# Side-chain substitutions in a minibinder against a DUF3168 protein

The target was a DUF3168 domain-containing protein from Xanthomonadaceae.

Target sequence: MGGAPMNSPRATLLSSVEAVLTQITTAAGYLTDVGRTFTREPAPVLGETTDACITVIWTRQERATIAALTHTHRLTTFQVIAKVPVSFSDAQARLDAITTDIETAMNAKQAQFPVGFHCPQYQTAEPLIPPQHTVGWIGVCLTYISHIPIHHPAPSSTEHQP

Starting minibinder: SPEAERSLETLRQYAEEARKRGEDPEAVSFLRDYLDKAPDETILKMGEFYEKNKNDPKFSPATLLEFSEKIQ

All structures and binding outcomes described here were predicted by computation, and none was measured.

## S29T and K37W

The first candidate altered the binder's second helix. Ser29 had hydrogen-bonded to target His118, while Lys37 had lain against target Pro114 and Val115 and hydrogen-bonded to the backbone of Phe113, Pro114 and Phe117. The predicted outcome was a large loss of engagement, with no reliable bound arrangement. Tryptophan probably could not reproduce lysine's bonds to this loop, although threonine may have contributed.

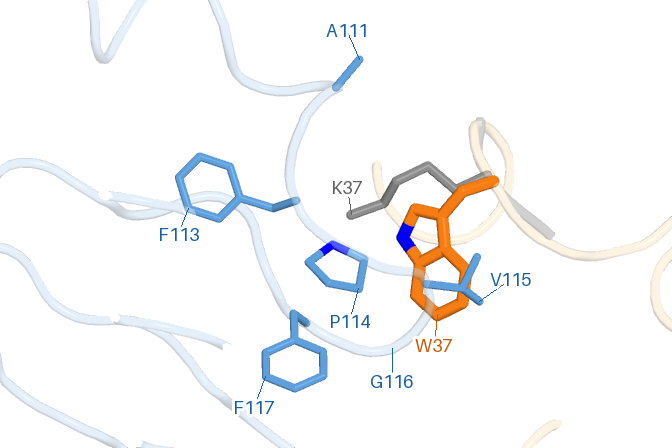
K37W overlaid on the starting pose near target Phe113 to Phe117, with the old side chain gray, the new one orange and target residues blue. Only one of the repeated predictions is pictured each time, with dashes for its possible hydrogen bonds; the discussion ignores those that don't recur across predictions.

## D33F and K37L

Binder Asp33, also in helix 2, had touched target His118 and Cys119 and hydrogen-bonded to the latter's backbone. It became phenylalanine, and the loop-binding Lys37 became leucine. The candidate was predicted to fall far behind the current lead, still the starting design, and could not be placed with confidence. Neither new side chain could form hydrogen bonds, a likely handicap against exposed backbone.

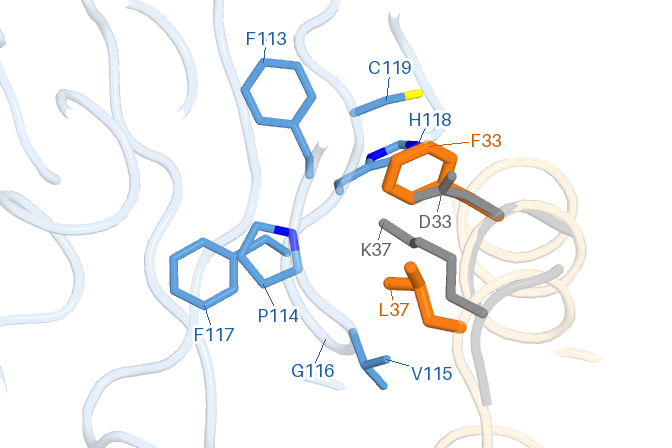
D33F and K37L overlaid on the starting pose beside target Phe113 to Cys119.

## F30Q

Glutamine replaced binder Phe30, which had projected from helix 2 among target Ile66, Leu69, His73, His118 and His147. This left predicted affinity far lower, and no convincing complex emerged. A flexible amide was presumably a poor replacement for a broad ring against these aliphatic and histidine side chains.

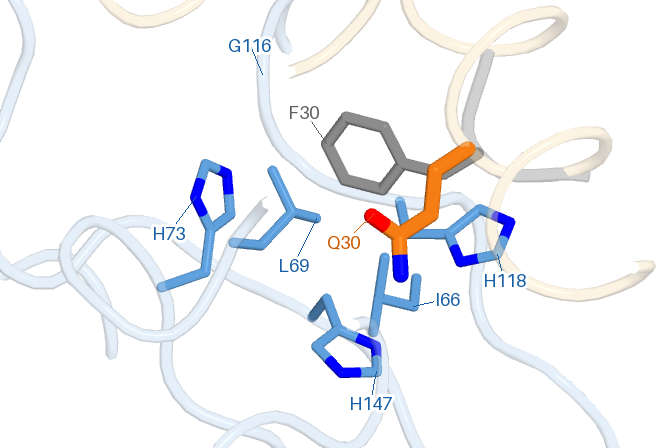
F30Q overlaid on the starting pose among target Ile66, Leu69, His73, His118 and His147.

## E69D

Binder Glu69, in helix 4, had rested against target Leu69 and Thr72. For the E69D candidate, computed affinity held roughly steady, and the starting design remained the current lead. The shorter aspartate kept touching target Thr72 and gained a hydrogen bond to it but lost contact with Leu69, changes that may have offset each other.

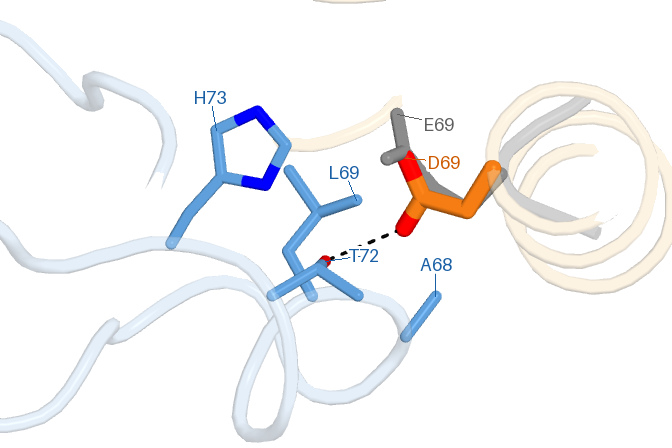
E69D beside target Ala68, Leu69, Thr72 and His73.

## F30Y and D33L

This candidate added a hydroxyl to binder Phe30, the ring beside target Ile66 and Leu69, and put leucine in place of Asp33, the partner of target Cys119. Recognition was predicted to deteriorate sharply, with no dependable binding mode. Loss of the aspartate's hydrogen bond was a plausible cause, but the effects of the two substitutions could not be separated.

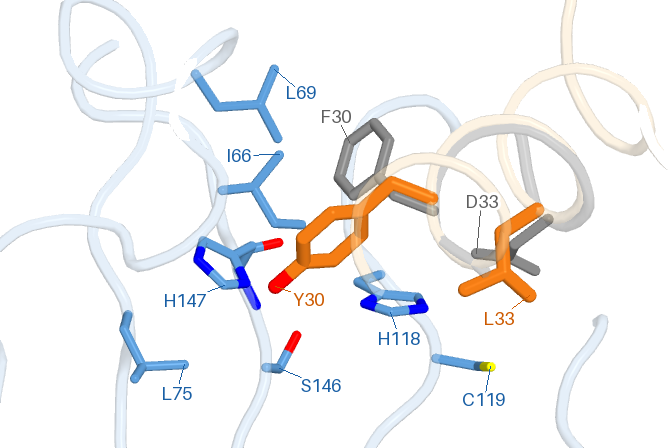
F30Y and D33L overlaid on the starting pose near target Ile66, Leu69, His118 and Cys119.

## D33E

Binder Asp33, seated against target His118 and Cys119, was lengthened by one methylene group. The computation gave much weaker binding. Glutamate preserved the local contacts, including the backbone hydrogen bond, but binder Lys37 lost both its packing and its hydrogen bond with target Pro114. The longer acid apparently fitted at the expense of its neighbor one helical turn away.

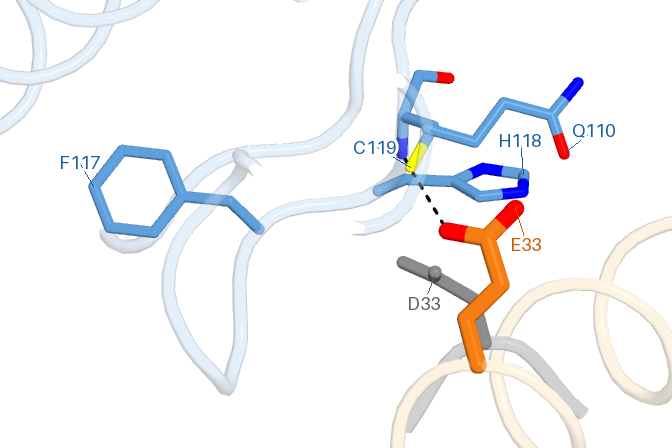
D33E beside target Gln110, Phe117, His118 and Cys119.

## D36Q and E69D

Binder Asp36, in helix 2, had made no lasting contact with the target. Its change to glutamine was paired with E69D, opposite target Leu69 and Thr72. The predicted outcome was improved engagement, and this candidate became the current lead.

Gln36 grazed target Ala111, Asp69 hydrogen-bonded to target Thr72, and binder Lys37 gained packing against target Ala111 and Phe113. Because E69D alone had changed little, the benefit probably involved D36Q, by itself or in combination, perhaps through better seating of the lysine.

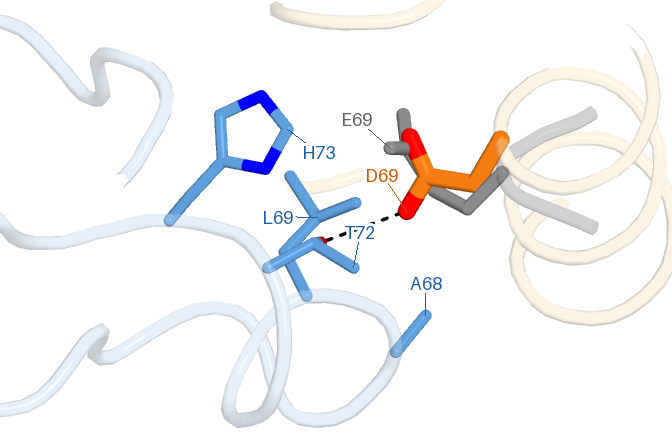
E69D with target Ala68, Leu69, Thr72 and His73.

## E48Q

Glutamine replaced binder Glu48, a helix 3 residue with no persistent target contact. The candidate was predicted to stand about level with the current lead and was not retained. Gln48 also stayed clear of the target, so the lost charge presumably mattered little.

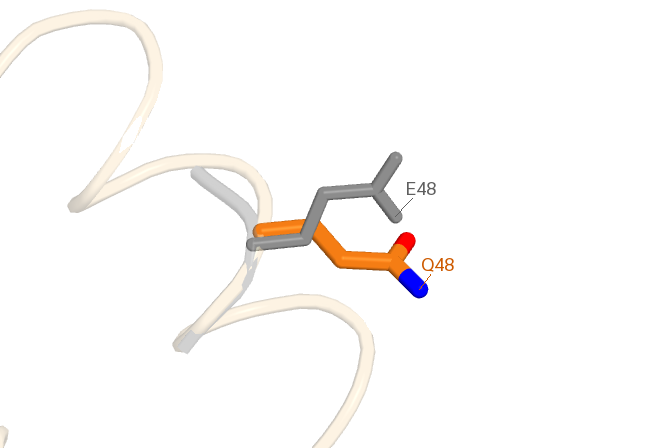
E48Q, with no target residue near enough to be drawn.

## E66K

This substitution reversed the charge of binder Glu66, which had leaned from helix 4 onto target Ala68. It left modelled affinity about where it had been, and the current lead stood. Lysine touched the same alanine, suggesting a contact that relied on the hydrocarbon stem common to both side chains.

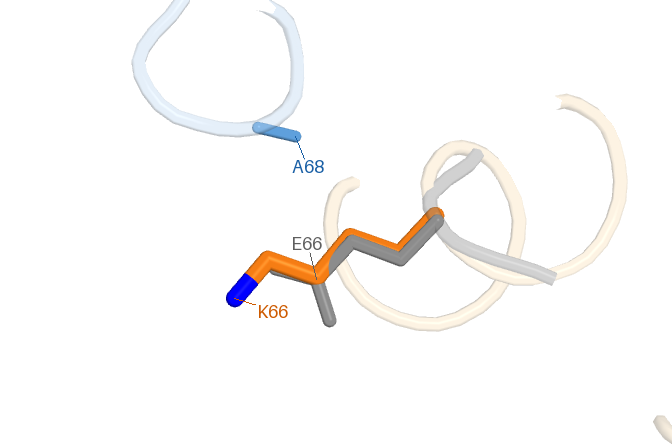
E66K beside target Ala68.

## E26Q and A38L

Binder Glu26, in helix 2, had hydrogen-bonded to target Thr65 and touched Ile66, while Ala38, in the binder's following loop, had brushed target Val115. With glutamine and leucine in their respective places, predicted affinity declined steeply, and the binder found no well-defined position. Either the missing charge or the added bulk near the target loop could have been responsible.

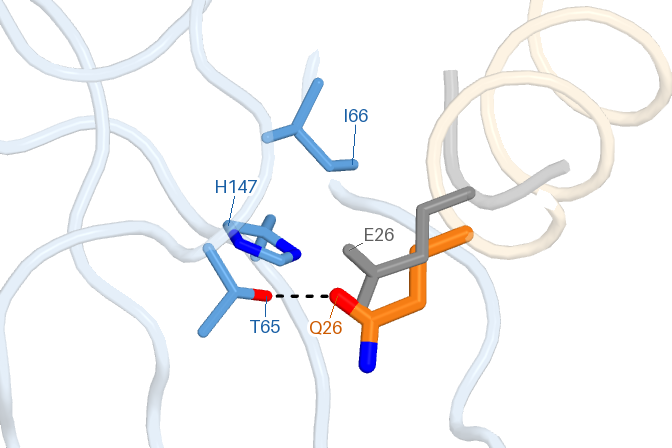
E26Q near target Thr65, Ile66 and His147.

## K37S

Serine replaced binder Lys37, which in the current lead touched target Ala111, Phe113, Pro114 and Val115 while bonding to the loop backbone. Recognition was expected to deteriorate greatly, and no credible complex was obtained. This substitution isolated the lysine's importance: serine probably lacked both the reach and the charged amine needed to engage the backbone carbonyls.

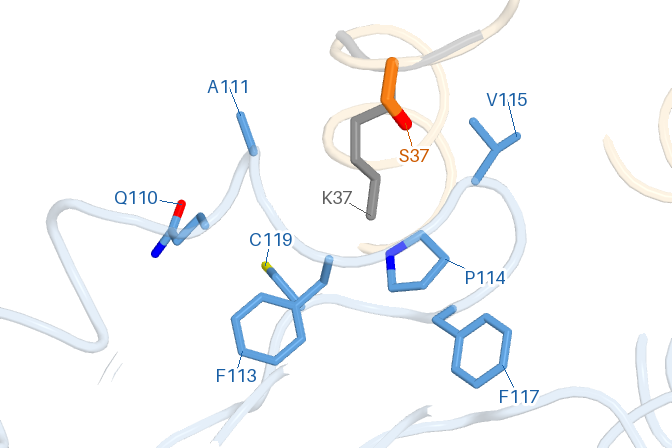
K37S overlaid on the earlier pose near target Ala111, Phe113, Pro114, Val115 and Phe117.

## D33A and K37R

The binder's Asp33 and Lys37, both bonded to target backbone between Phe113 and Cys119, became alanine and arginine. Computed binding was far weaker, with no trustworthy geometry. Keeping a positive charge at position 37 was insufficient in this pairing, though the missing aspartate prevented a verdict on arginine alone.

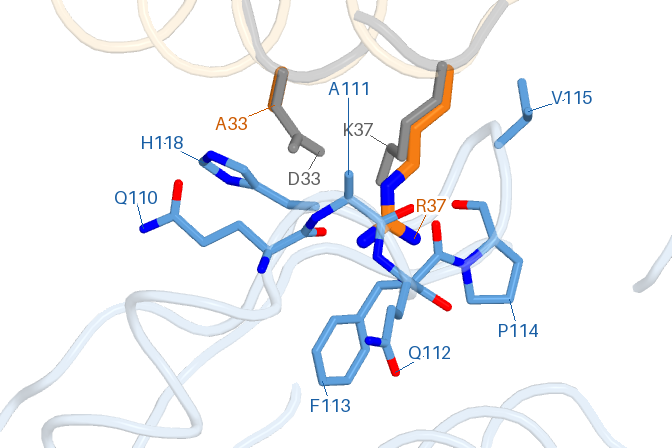
D33A and K37R overlaid on the earlier pose near target Gln110 to Val115 and His118.

## E26R

Arginine replaced binder Glu26, the partner of target Thr65 and Ile66. The predicted result was a severe loss of engagement, and the binder's placement became uncertain. The site may have needed a carboxylate to accept the threonine's hydrogen bond, a reading also consistent with the candidate containing E26Q.

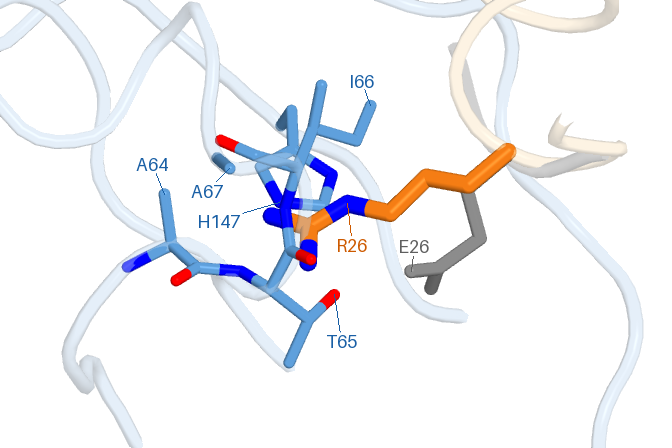
E26R overlaid on the earlier pose near target Ala64 to Ala67 and His147.

## A62N

Binder Ala62, in helix 4, had only skimmed target Ala68. With asparagine there, the candidate was predicted to improve on the current lead and took its place, carrying D36Q and E69D along. Asn62 settled against target Ala68 and hydrogen-bonded to its backbone. The small amide seemed to reach a polar group that a methyl could not use.

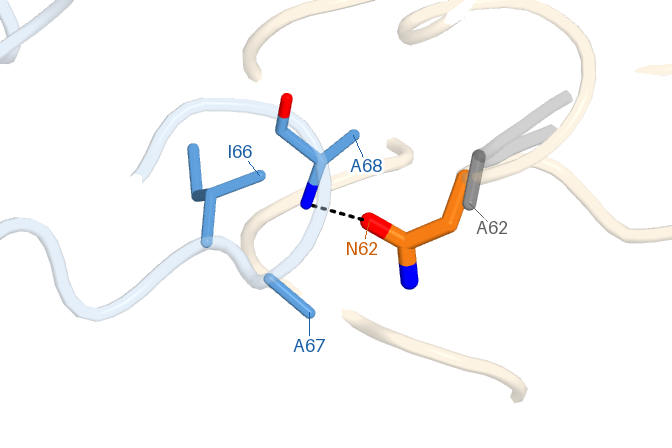
A62N beside target Ile66, Ala67 and Ala68.

## E26D and D33E

This candidate shortened binder Glu26, bonded to target Thr65, and lengthened binder Asp33, bonded to target Cys119. The exchange left predicted affinity much lower.

Asp26 still touched target Ile66 but lost the Thr65 bond, and Glu33 held target Cys119 but lost His118. Binder Lys37 gave up packing with target Ala111 and its bonds to the Pro114 and Phe117 backbone. Its new bond to the backbone of target Gln110, and new packing of binder Leu65 against target Ala68, evidently did not compensate. Since both charges were conserved, side-chain length was the likely issue.

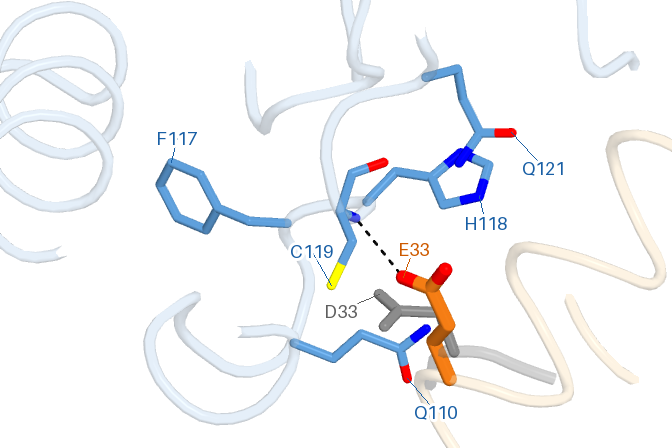
D33E among target Gln110, Phe117, His118, Cys119 and Gln121.

## K37V and N62L

Valine replaced binder Lys37 at the target's Phe113 loop, and leucine replaced binder Asn62 at target Ala68. Modelled affinity declined heavily, and no bound orientation could be assigned with confidence. Both substitutions removed groups that had bonded to target backbone. Judging from K37S, losing the lysine might have been enough.

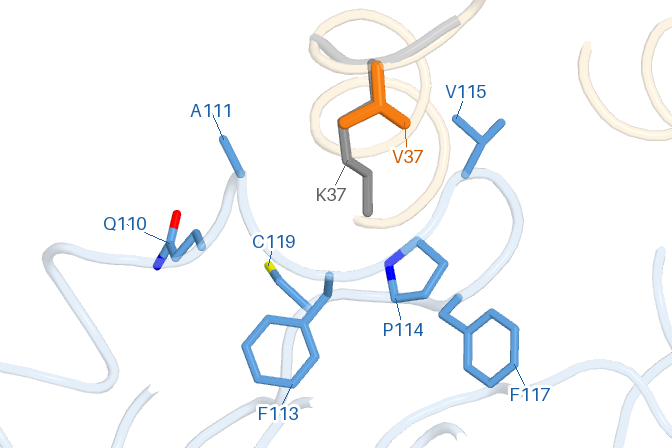
K37V overlaid on the earlier pose near target Ala111, Phe113, Pro114, Val115 and Phe117.

## F30Y and L65I

In the current lead, binder Phe30 touched target Ile66, Leu69, His73, Gly116, His118 and His147, while binder Leu65, in helix 4, lightly met target Ile66 and Ala68. With tyrosine and isoleucine substituted, recognition was predicted to improve, and both were carried forward.

Tyr30 kept only the Ile66, Leu69 and His118 contacts, and its backbone hydrogen-bonded to target His118. Ile65 fitted against target Ala68 and Leu69, and binder Glu26 gained packing with target Thr65. The helices may have seated more snugly, though neither substitution could be credited alone. Tyrosine's acceptance here also pointed toward D33L as the liability in their earlier pairing.

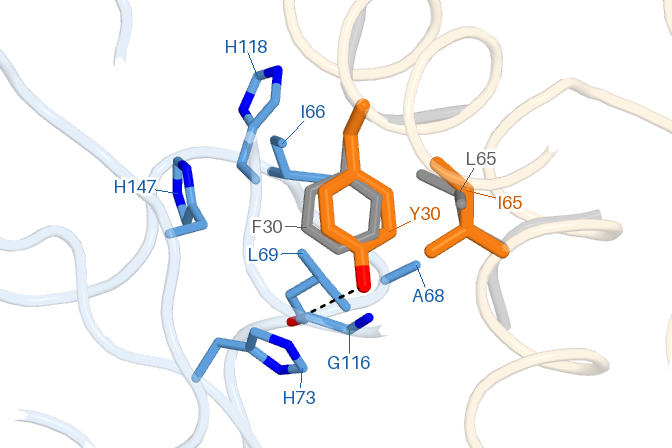
F30Y and L65I among target Ile66, Ala68, Leu69, His73, His118 and His147.

## P2N

Asparagine replaced binder Pro2, which lay in helix 1 without sustained target contact. Computed binding was essentially unaltered, and the substitution was not kept. Asn2 likewise formed no stable contact, probably being too remote to matter.

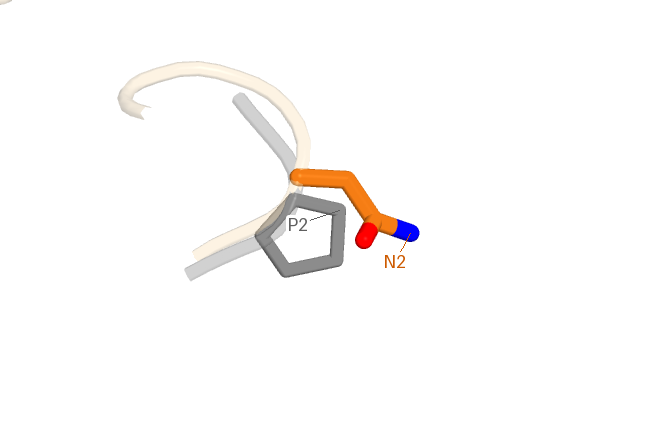
P2N, with no target residue within drawing distance.

## What the predictions favored

The best design overall combined F30Y, D36Q, A62N, L65I and E69D. It was predicted to bind far better than the starting design, through a confidently modelled interface.

Final sequence: SPEAERSLETLRQYAEEARKRGEDPEAVSYLRDYLQKAPDETILKMGEFYEKNKNDPKFSPNTLIEFSDKIQ

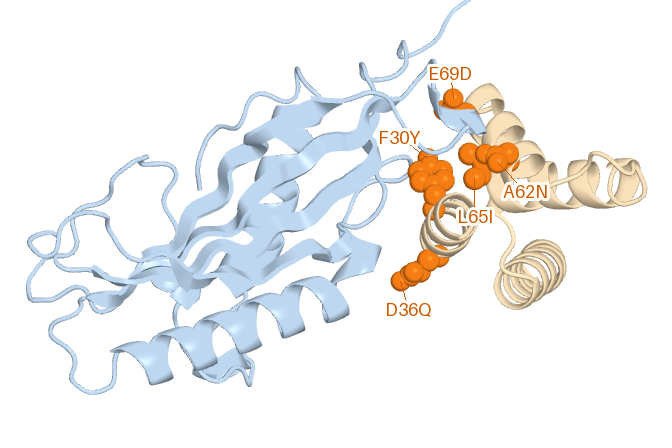
The final complex, with the target pale blue, the binder pale orange and side chains that differ from the start as orange spheres.

The predictions favored a second helix with closely fitted polar side chains around an aromatic ring. Binder Glu26 engaged target Thr65, Asp33 met the backbone of target Cys119, and Lys37 reached the backbone of target Phe113, Pro114 and Phe117. Phenylalanine or tyrosine at binder position 30 covered target Ile66, Leu69 and His118. Ser29 bonded to target His118 and Gln121, and Tyr34 lay on target Val115 and Gly116, although neither was varied alone.

Helix 4 offered more latitude. The favored binder placed a small amide, Asn62, at the backbone of target Ala68, a branched hydrophobic residue, Ile65, against target Ala68 and Leu69, and an acid at position 69 beside target Thr72. Neutral Gln36 in helix 2 was favored together with Asp69, whereas the substitutions at binder positions 2, 48 and 66 made little difference.

The predictions argued against replacing the binder's Lys37, exchanging the ring at position 30 for a polar chain, reversing the charge of Glu26, or lengthening or removing the acid at position 33. Where this target exposed its loop backbone, it appeared to need hydrogen-bonding side chains of matching reach, and every candidate that put hydrophobic groups in their place was predicted to bind far more weakly.